Biochemist: What is the starting design, and how does it sit?

Structural biologist: It is a 75-residue minibinder against an ABM domain-containing protein from Chloroflexota. Binder helix 1 runs past target L17, Q21, M73 and L77, while helix 2 lies along target P69, L76 and G80. Every structure and outcome here is a model's prediction, untested by experiment.

Biochemist: So we have these two sequences.

Target: MYGTIARMRIKPGAEALFRAQMDAMGNMSLQGHGWISTMIYQSDSDPREVWMAVTFESREAYHANAQRPNQHMHYLLMRGCIEEDPEWHDGEIVAQMPAGWLDRTRDAEGARQAQRSSATETAGA

Starting binder: SEHSKEEIEEILELIRAIVNVIIENPDGDFDADEVIEYMREGKEYYKKENPEDYEIFKKEVETAIKKLEEYKKKQ

Here is the predicted structure of the unmutated complex.
Amino acid sequence: MYGTIARMRIKPGAEALFRAQMDAMGNMSLQGHGWISTMIYQSDSDPREVWMAVTFESREAYHANAQRPNQHMHYLLMRGCIEEDPEWHDGEIVAQMPAGWLDRTRDAEGARQAQRSSATETAGA
Amino acid sequence: SEHSKEEIEEILELIRAIVNVIIENPDGDFDADEVIEYMREGKEYYKKENPEDYEIFKKEVETAIKKLEEYKKKQ
Repeated sequence: MYGTIARMRIKPGAEALFRAQMDAMGNMSLQGHGWISTMIYQSDSDPREVWMAVTFESREAYHANAQRPNQHMHYLLMRGCIEEDPEWHDGEIVAQMPAGWLDRTRDAEGARQAQRSSATETAGA
Repeated sequence: SEHSKEEIEEILELIRAIVNVIIENPDGDFDADEVIEYMREGKEYYKKENPEDYEIFKKEVETAIKKLEEYKKKQ
């Protein structure tokens, strides 16, 4: 998985325009483009400071998406809402632990154990 | 890029929405000339990267630029 963590500062009075662009980004078709998730975080210390975390299946998918004309236009329109270019921090995602990830890991391991046990005809455990 | 028609409709709706937000919020901290320049840059990029859908995109962008130019005259 690959993506970015980006810091932006919204121009005073451009908050509605920025919100409309973020909502449109969430509605864009990403089928076959490897997008996984986007999180947009507003700082408590400065309501015009926004952090965006974007996750893609691969480095190749991330860079290919950045070259799409629709995505490039979204980026350019976003630049109209922010005081300066985003601080981009692109990188490999080495760990991701959503809520219940531990239970999903245990469930997957339990299913493998159950599969092995059924091969030995074990009774209801 | 067979599903690009849905994608172009999405970006066209965004372009229209952005123009309306700018016009309806005269106290916003955005420069109509800057937005027009970004729309022109995006138009040229779209022409290079997706020429098959460019004519539809071009028409919407040129309409948006015209509305923003008329808005500027009222400022």

What does the binder mutation I11->V do? I11 rests against target N70, M73 and H74.

Structural biologist: The modelled interface improves, and this becomes the working design. Valine keeps target N70 and M73 but gives up H74, so the smaller branched side chain may simply fit more comfortably.

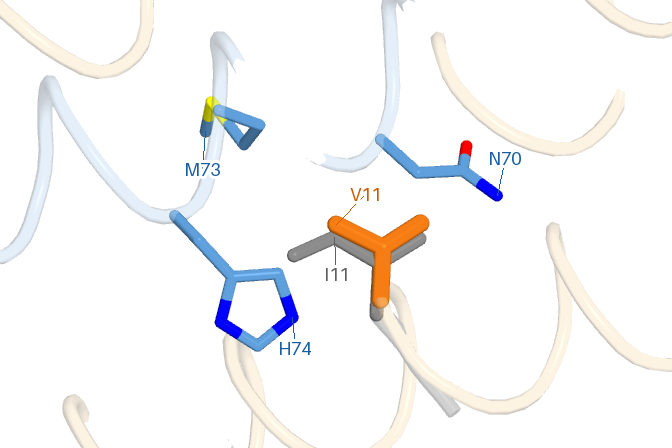
I11->V beside target N70, M73 and H74, with the old side chain gray, the new one orange and target residues blue, as in all close-ups. Dashes in these pictures mark polar contacts in a single prediction; the text counts only contacts that most of the models share.

Biochemist: And F30->Y? That loop phenylalanine touches target A14 and L17.

Structural biologist: It is predicted to be neutral, so F30 stays. Tyrosine touches the same pair, suggesting that the ring does the work and the hydroxyl adds little.

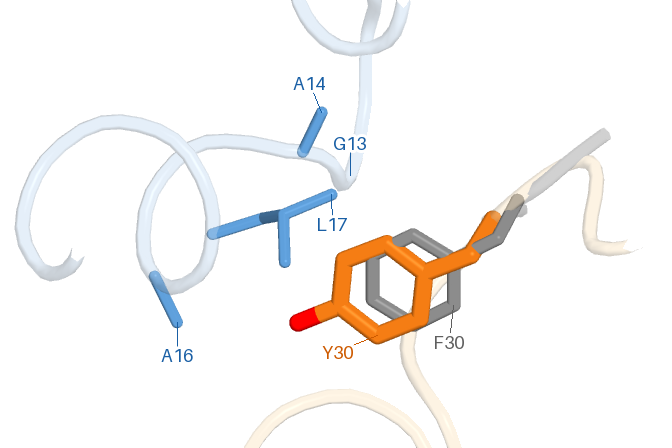
F30->Y with target G13, A14, A16 and L17.

Biochemist: E49, in helix 2, leans on target P69. What about E49->D?

Structural biologist: That is strongly disfavored by the calculation, which no longer places the binder reliably. Aspartate is shorter and less suited to helices, but one contact hardly explains so large an effect.

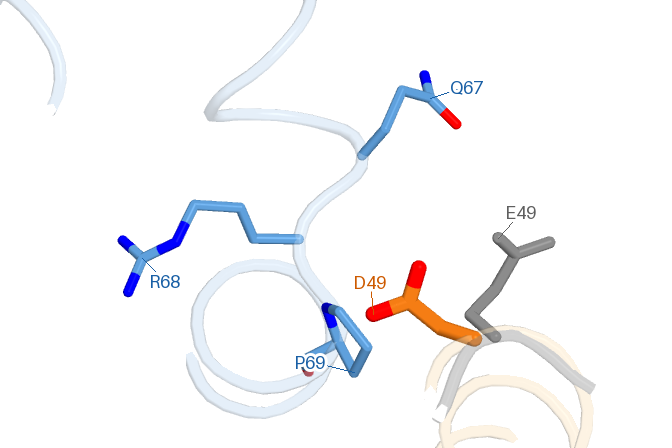
E49->D, overlaid on the earlier design's pose, with target Q67, R68 and P69.

Biochemist: Take E7->N, Y38->D and E41->L together. E7 hydrogen-bonds to target H33 and forms a salt bridge with R68. Y38 covers target L76, R79 and G80, and E41 touches L76.

Structural biologist: The predicted loss is large, with no dependable binding mode. Removing the salt bridge or putting a carboxylate near nonpolar surface could each hurt, but the mutations cannot be separated.

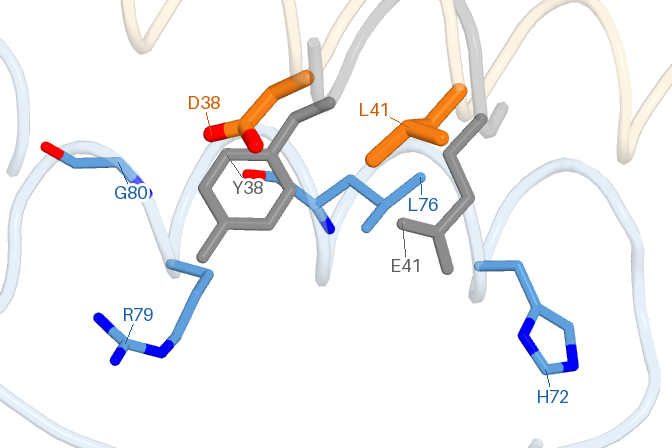
Y38->D and E41->L with target H72, L76, R79 and G80.

Biochemist: What if F30, still against target A14 and L17, becomes methionine, F30->M?

Structural biologist: The modelled interaction gets weaker. Methionine reaches both residues, though binder M39 loses target M73. Since tyrosine is tolerated, a rigid ring probably supports this loop better than a flexible chain.

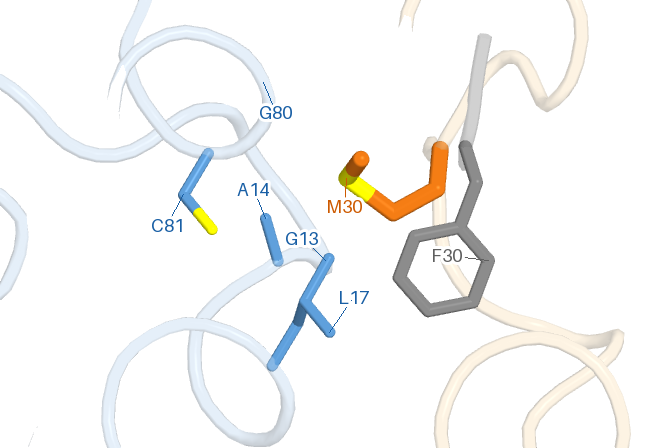
F30->M with target G13, A14, L17, G80 and C81.

Biochemist: How about Y38->L, E49->H and Q75->R? Y38 lies on target L76, R79 and G80, E49 on P69, and Q75 has no lasting contact.

Structural biologist: This variant is predicted to be deleterious. L38 only grazes the target, neither H49 nor R75 engages it, and binder Y45 loses its hydrogen bond to the target Q67 backbone. Helix 2 seems to loosen, though no single mutation can be blamed.

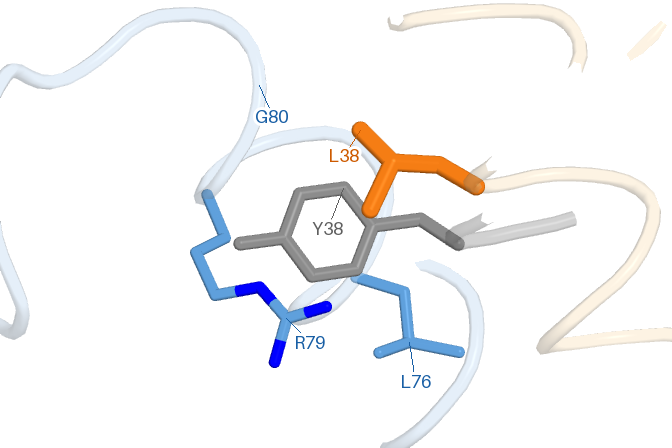
Y38->L with target L76, R79 and G80.

Biochemist: And E41->D alone, shortening the side chain that touches target L76?

Structural biologist: The modelled interface deteriorates sharply, leaving the binder's position uncertain. Aspartate may destabilize the helix or hold its charge too near the leucine, but that is conjecture.

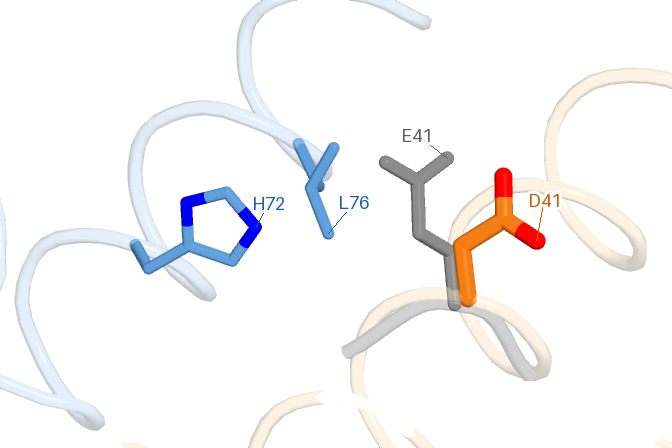
E41->D with target H72 and L76.

Biochemist: Consider E7->L, V21->L and I22->H. E7 pairs with target H33 and R68, V21 sits on A16 and L17, and I22 brushes L17.

Structural biologist: The calculation strongly disfavors the set and finds no trustworthy arrangement. Leucine cannot form a salt bridge, and the other two mutations might disturb the packing around target L17. Any could contribute.

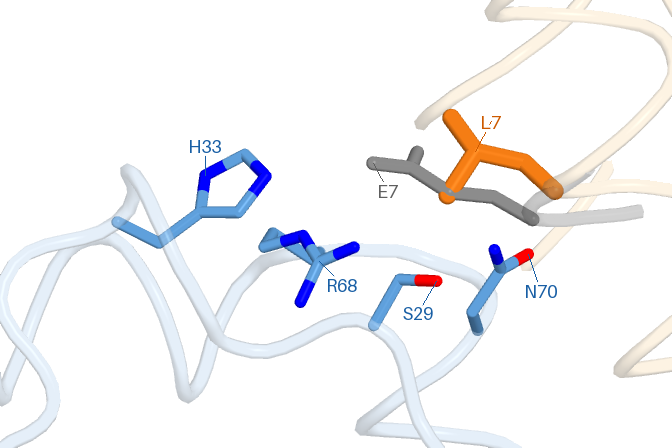
E7->L, overlaid on the earlier design's pose, with target S29, H33, R68 and N70.

Biochemist: N50, in the loop after helix 2, only skims target P69. What does N50->A do?

Structural biologist: It brings a predicted gain and joins the working design. Alanine settles against target P69, where a methyl group plausibly suits the proline ring better than an amide. Binder Y46 gains a hydrogen bond to the target N70 backbone, although binder E49 loses P69 and I15 loses M73.

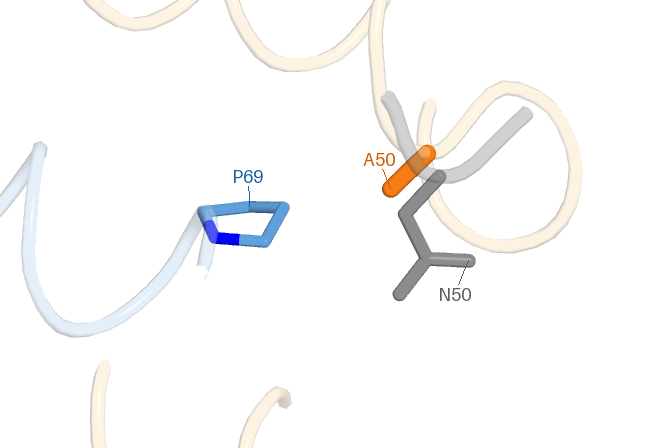
N50->A with target P69.

Biochemist: Then Y46->H? That tyrosine has the backbone bond to target N70 and also packs against P69.

Structural biologist: The modelled interaction weakens. Histidine keeps target P69 but loses the bond, probably because it cannot reach as far as the tyrosine hydroxyl.

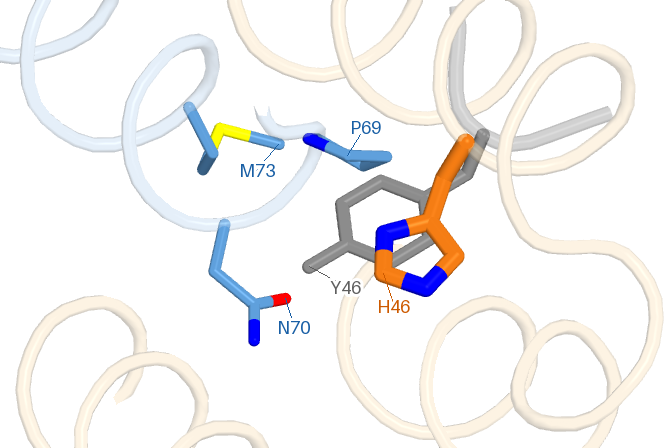
Y46->H with target P69, N70 and M73.

Biochemist: What about E10->L, L14->F and Y38->F? E10 touches target M28 and S29, bonding to the S29 backbone. L14 meets target A24, H74 and L77, and Y38 covers L76, R79 and G80.

Structural biologist: Together they give a large predicted loss, and the complex has no reliable geometry. L10 cannot make that side-chain hydrogen bond and F14 may be too bulky, but neither is tested alone.

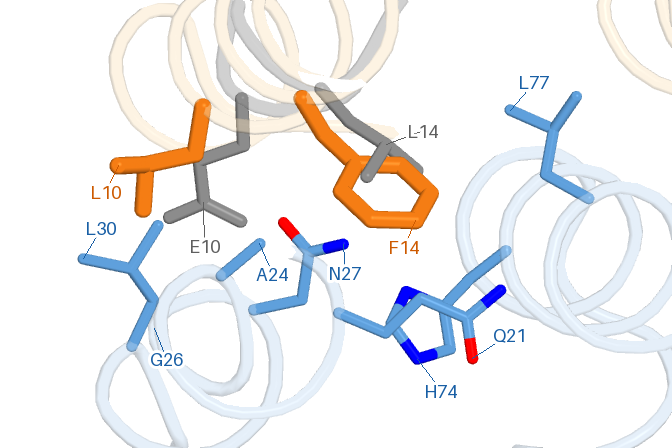
L14->F and E10->L with target Q21, A24, G26, N27, L30, H74 and L77.

Biochemist: And V21->P, Y38->E and Y46->D? The old residues contact target A16 and L17, the L76, R79 and G80 patch, and P69 and N70, respectively.

Structural biologist: The variant is predicted to be strongly deleterious, with no convincing placement. Proline tends to break helices, and two contacting rings give way to acids, so several causes are plausible.

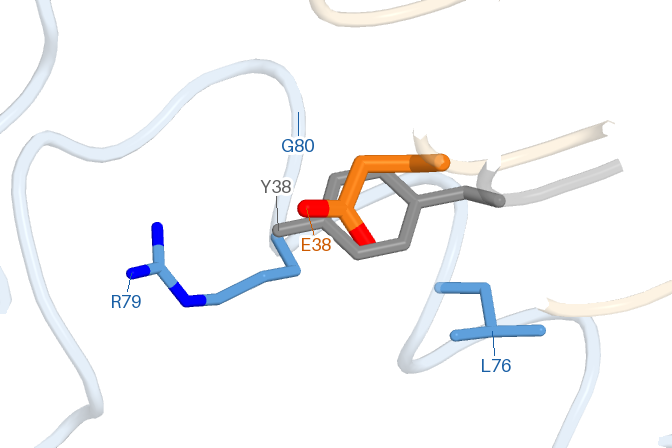
Y38->E with target L76, R79 and G80.

Biochemist: E7 now touches target N70 as well as pairing with H33 and R68. What happens with E7->D?

Structural biologist: The modelled interface is about as good, and E7 is retained. Aspartate loses the bond to target H33 but keeps N70 and the R68 salt bridge, suggesting that charge matters more than length here.

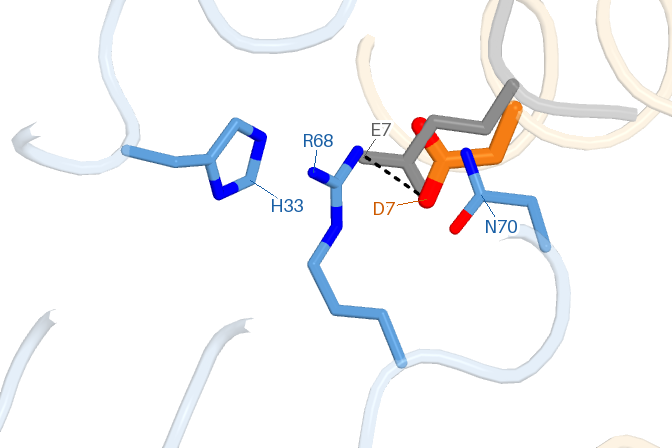
E7->D with target H33, R68 and N70.

Biochemist: E41 only brushes target L76 at this stage. How does E41->I fare?

Structural biologist: It is disfavored by the calculation. Isoleucine does pack against target L76, but binder M39 loses M73 and E7 packs less against R68. Like aspartate, isoleucine branches close to the backbone, which may suit this helical position poorly.

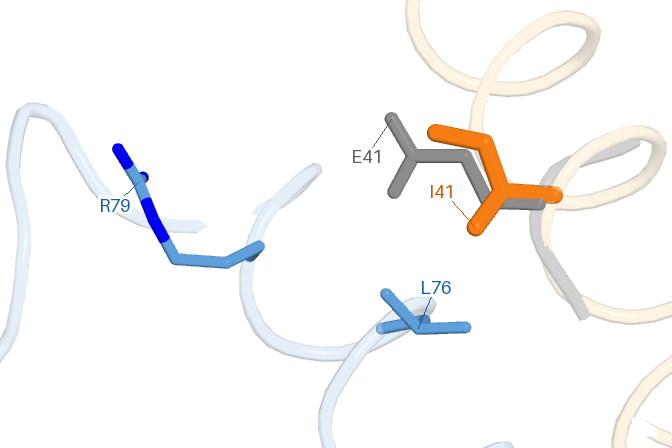
E41->I with target L76 and R79.

Biochemist: Take V19->A, V35->I and Y38->K. V19 has no persistent contact, V35 grazes target L77, and Y38 covers L76, R79 and G80.

Structural biologist: The modelled interaction gets stronger, and all three enter the working design. I35 reaches target L17 and G80, K38 keeps the tyrosine's partners, and A19 stays clear of the target. Binder I15 regains target M73, while M39 loses M73 and L77. Isoleucine may fill a gap while lysine's long chain stands in for the ring, but the credit belongs to the set.

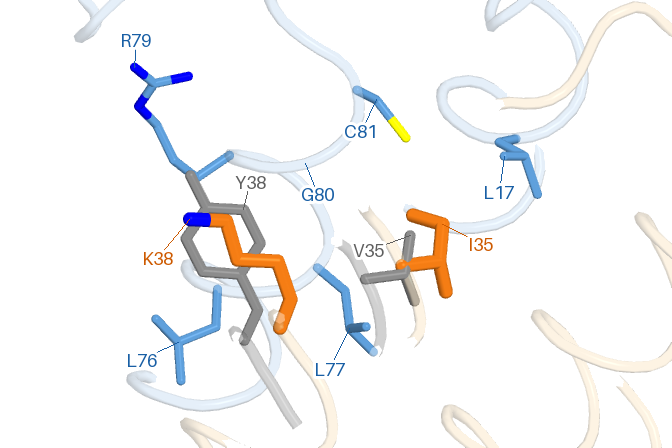
Y38->K and V35->I with target L17, L76, L77, R79, G80 and C81.

Biochemist: What about E13->G? E13 makes no regular contact with the target.

Structural biologist: The result is a predicted loss. Glycine makes none either, yet binder Y46 loses its bonds to the target P69 and N70 backbone. Glycine may loosen helix 1 and so shift the interface.

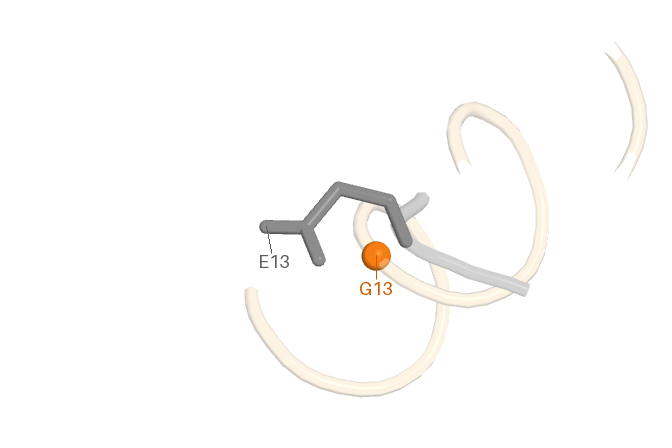
E13->G, with no target residue near enough to draw.

Biochemist: And I15->L, I18->V and Y46->H? I15 touches target M73, I18 touches A20 and Q21, and Y46 bonds to the backbone of P69 and N70.

Structural biologist: The modelled interface deteriorates. L15 keeps target M73, V18 trades A20 for L17, and H46 loses both bonds. Y46->H is disfavored alone too, so it may account for the result.

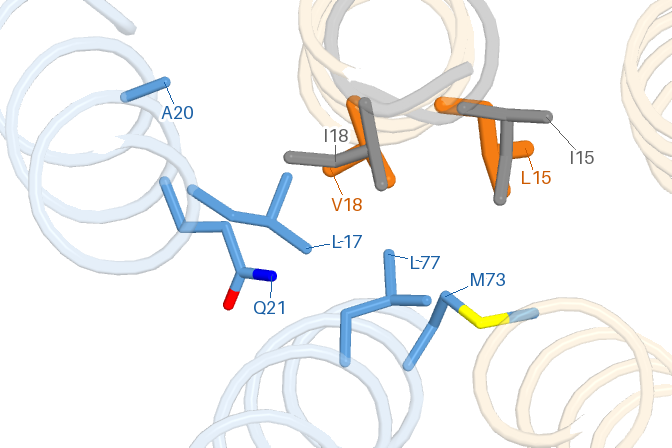
I18->V and I15->L with target L17, A20, Q21, M73 and L77.

Biochemist: How about H3->Q, K38->L and Y46->H? H3 skims target H33, K38 spans L76, R79 and G80, and Y46 holds P69 and N70.

Structural biologist: The calculation disfavors this variant. Q3 gains hydrogen bonds to target N70 and touches P69, but L38 loses G80 and H46 again lacks the backbone bonds. The new contacts apparently do not compensate.

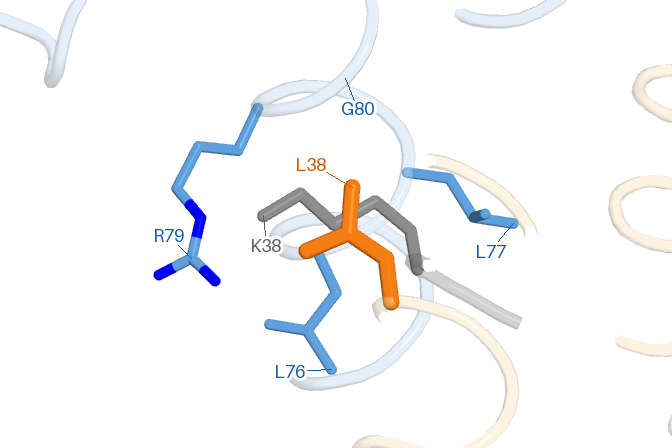
K38->L with target L76, L77, R79 and G80.

Biochemist: Which design comes out best overall?

Structural biologist: The one carrying I11->V, V19->A, V35->I, Y38->K and N50->A. It shows a large predicted gain over the start, and its interface is modelled with confidence.

Final binder: SEHSKEEIEEVLELIRAIANVIIENPDGDFDADEIIEKMREGKEYYKKEAPEDYEIFKKEVETAIKKLEEYKKKQ

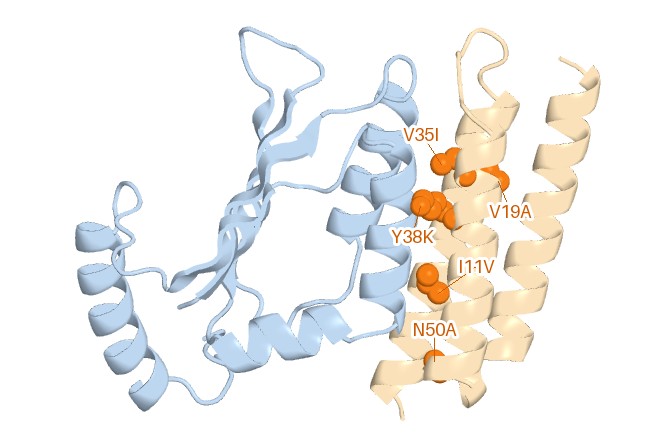
The final complex, with the target pale blue, the binder pale orange and side chains that differ from the start as orange spheres.

Biochemist: So what does this target want from a binder?

Structural biologist: The predictions favor nonpolar packing in the middle: binder V11, L14, I15 and F57 around target M73 and L77, and V21, I22, I35 and an aromatic residue at 30 around target L17. At the edges, they favor an acid at binder position 7 for target R68, tyrosine at 46 for the backbone of P69 and N70, and a small alanine at 50 against P69. Binder E10 and E34 supply further polar contacts, to target S29 and K11, and tyrosine or lysine at 38 can cover target L76, R79 and G80.

They argue against aspartate at binder positions 41 and 49, isoleucine at 41, methionine at 30, histidine at 46, and glycine at 13, even though that position makes no steady contact with the target.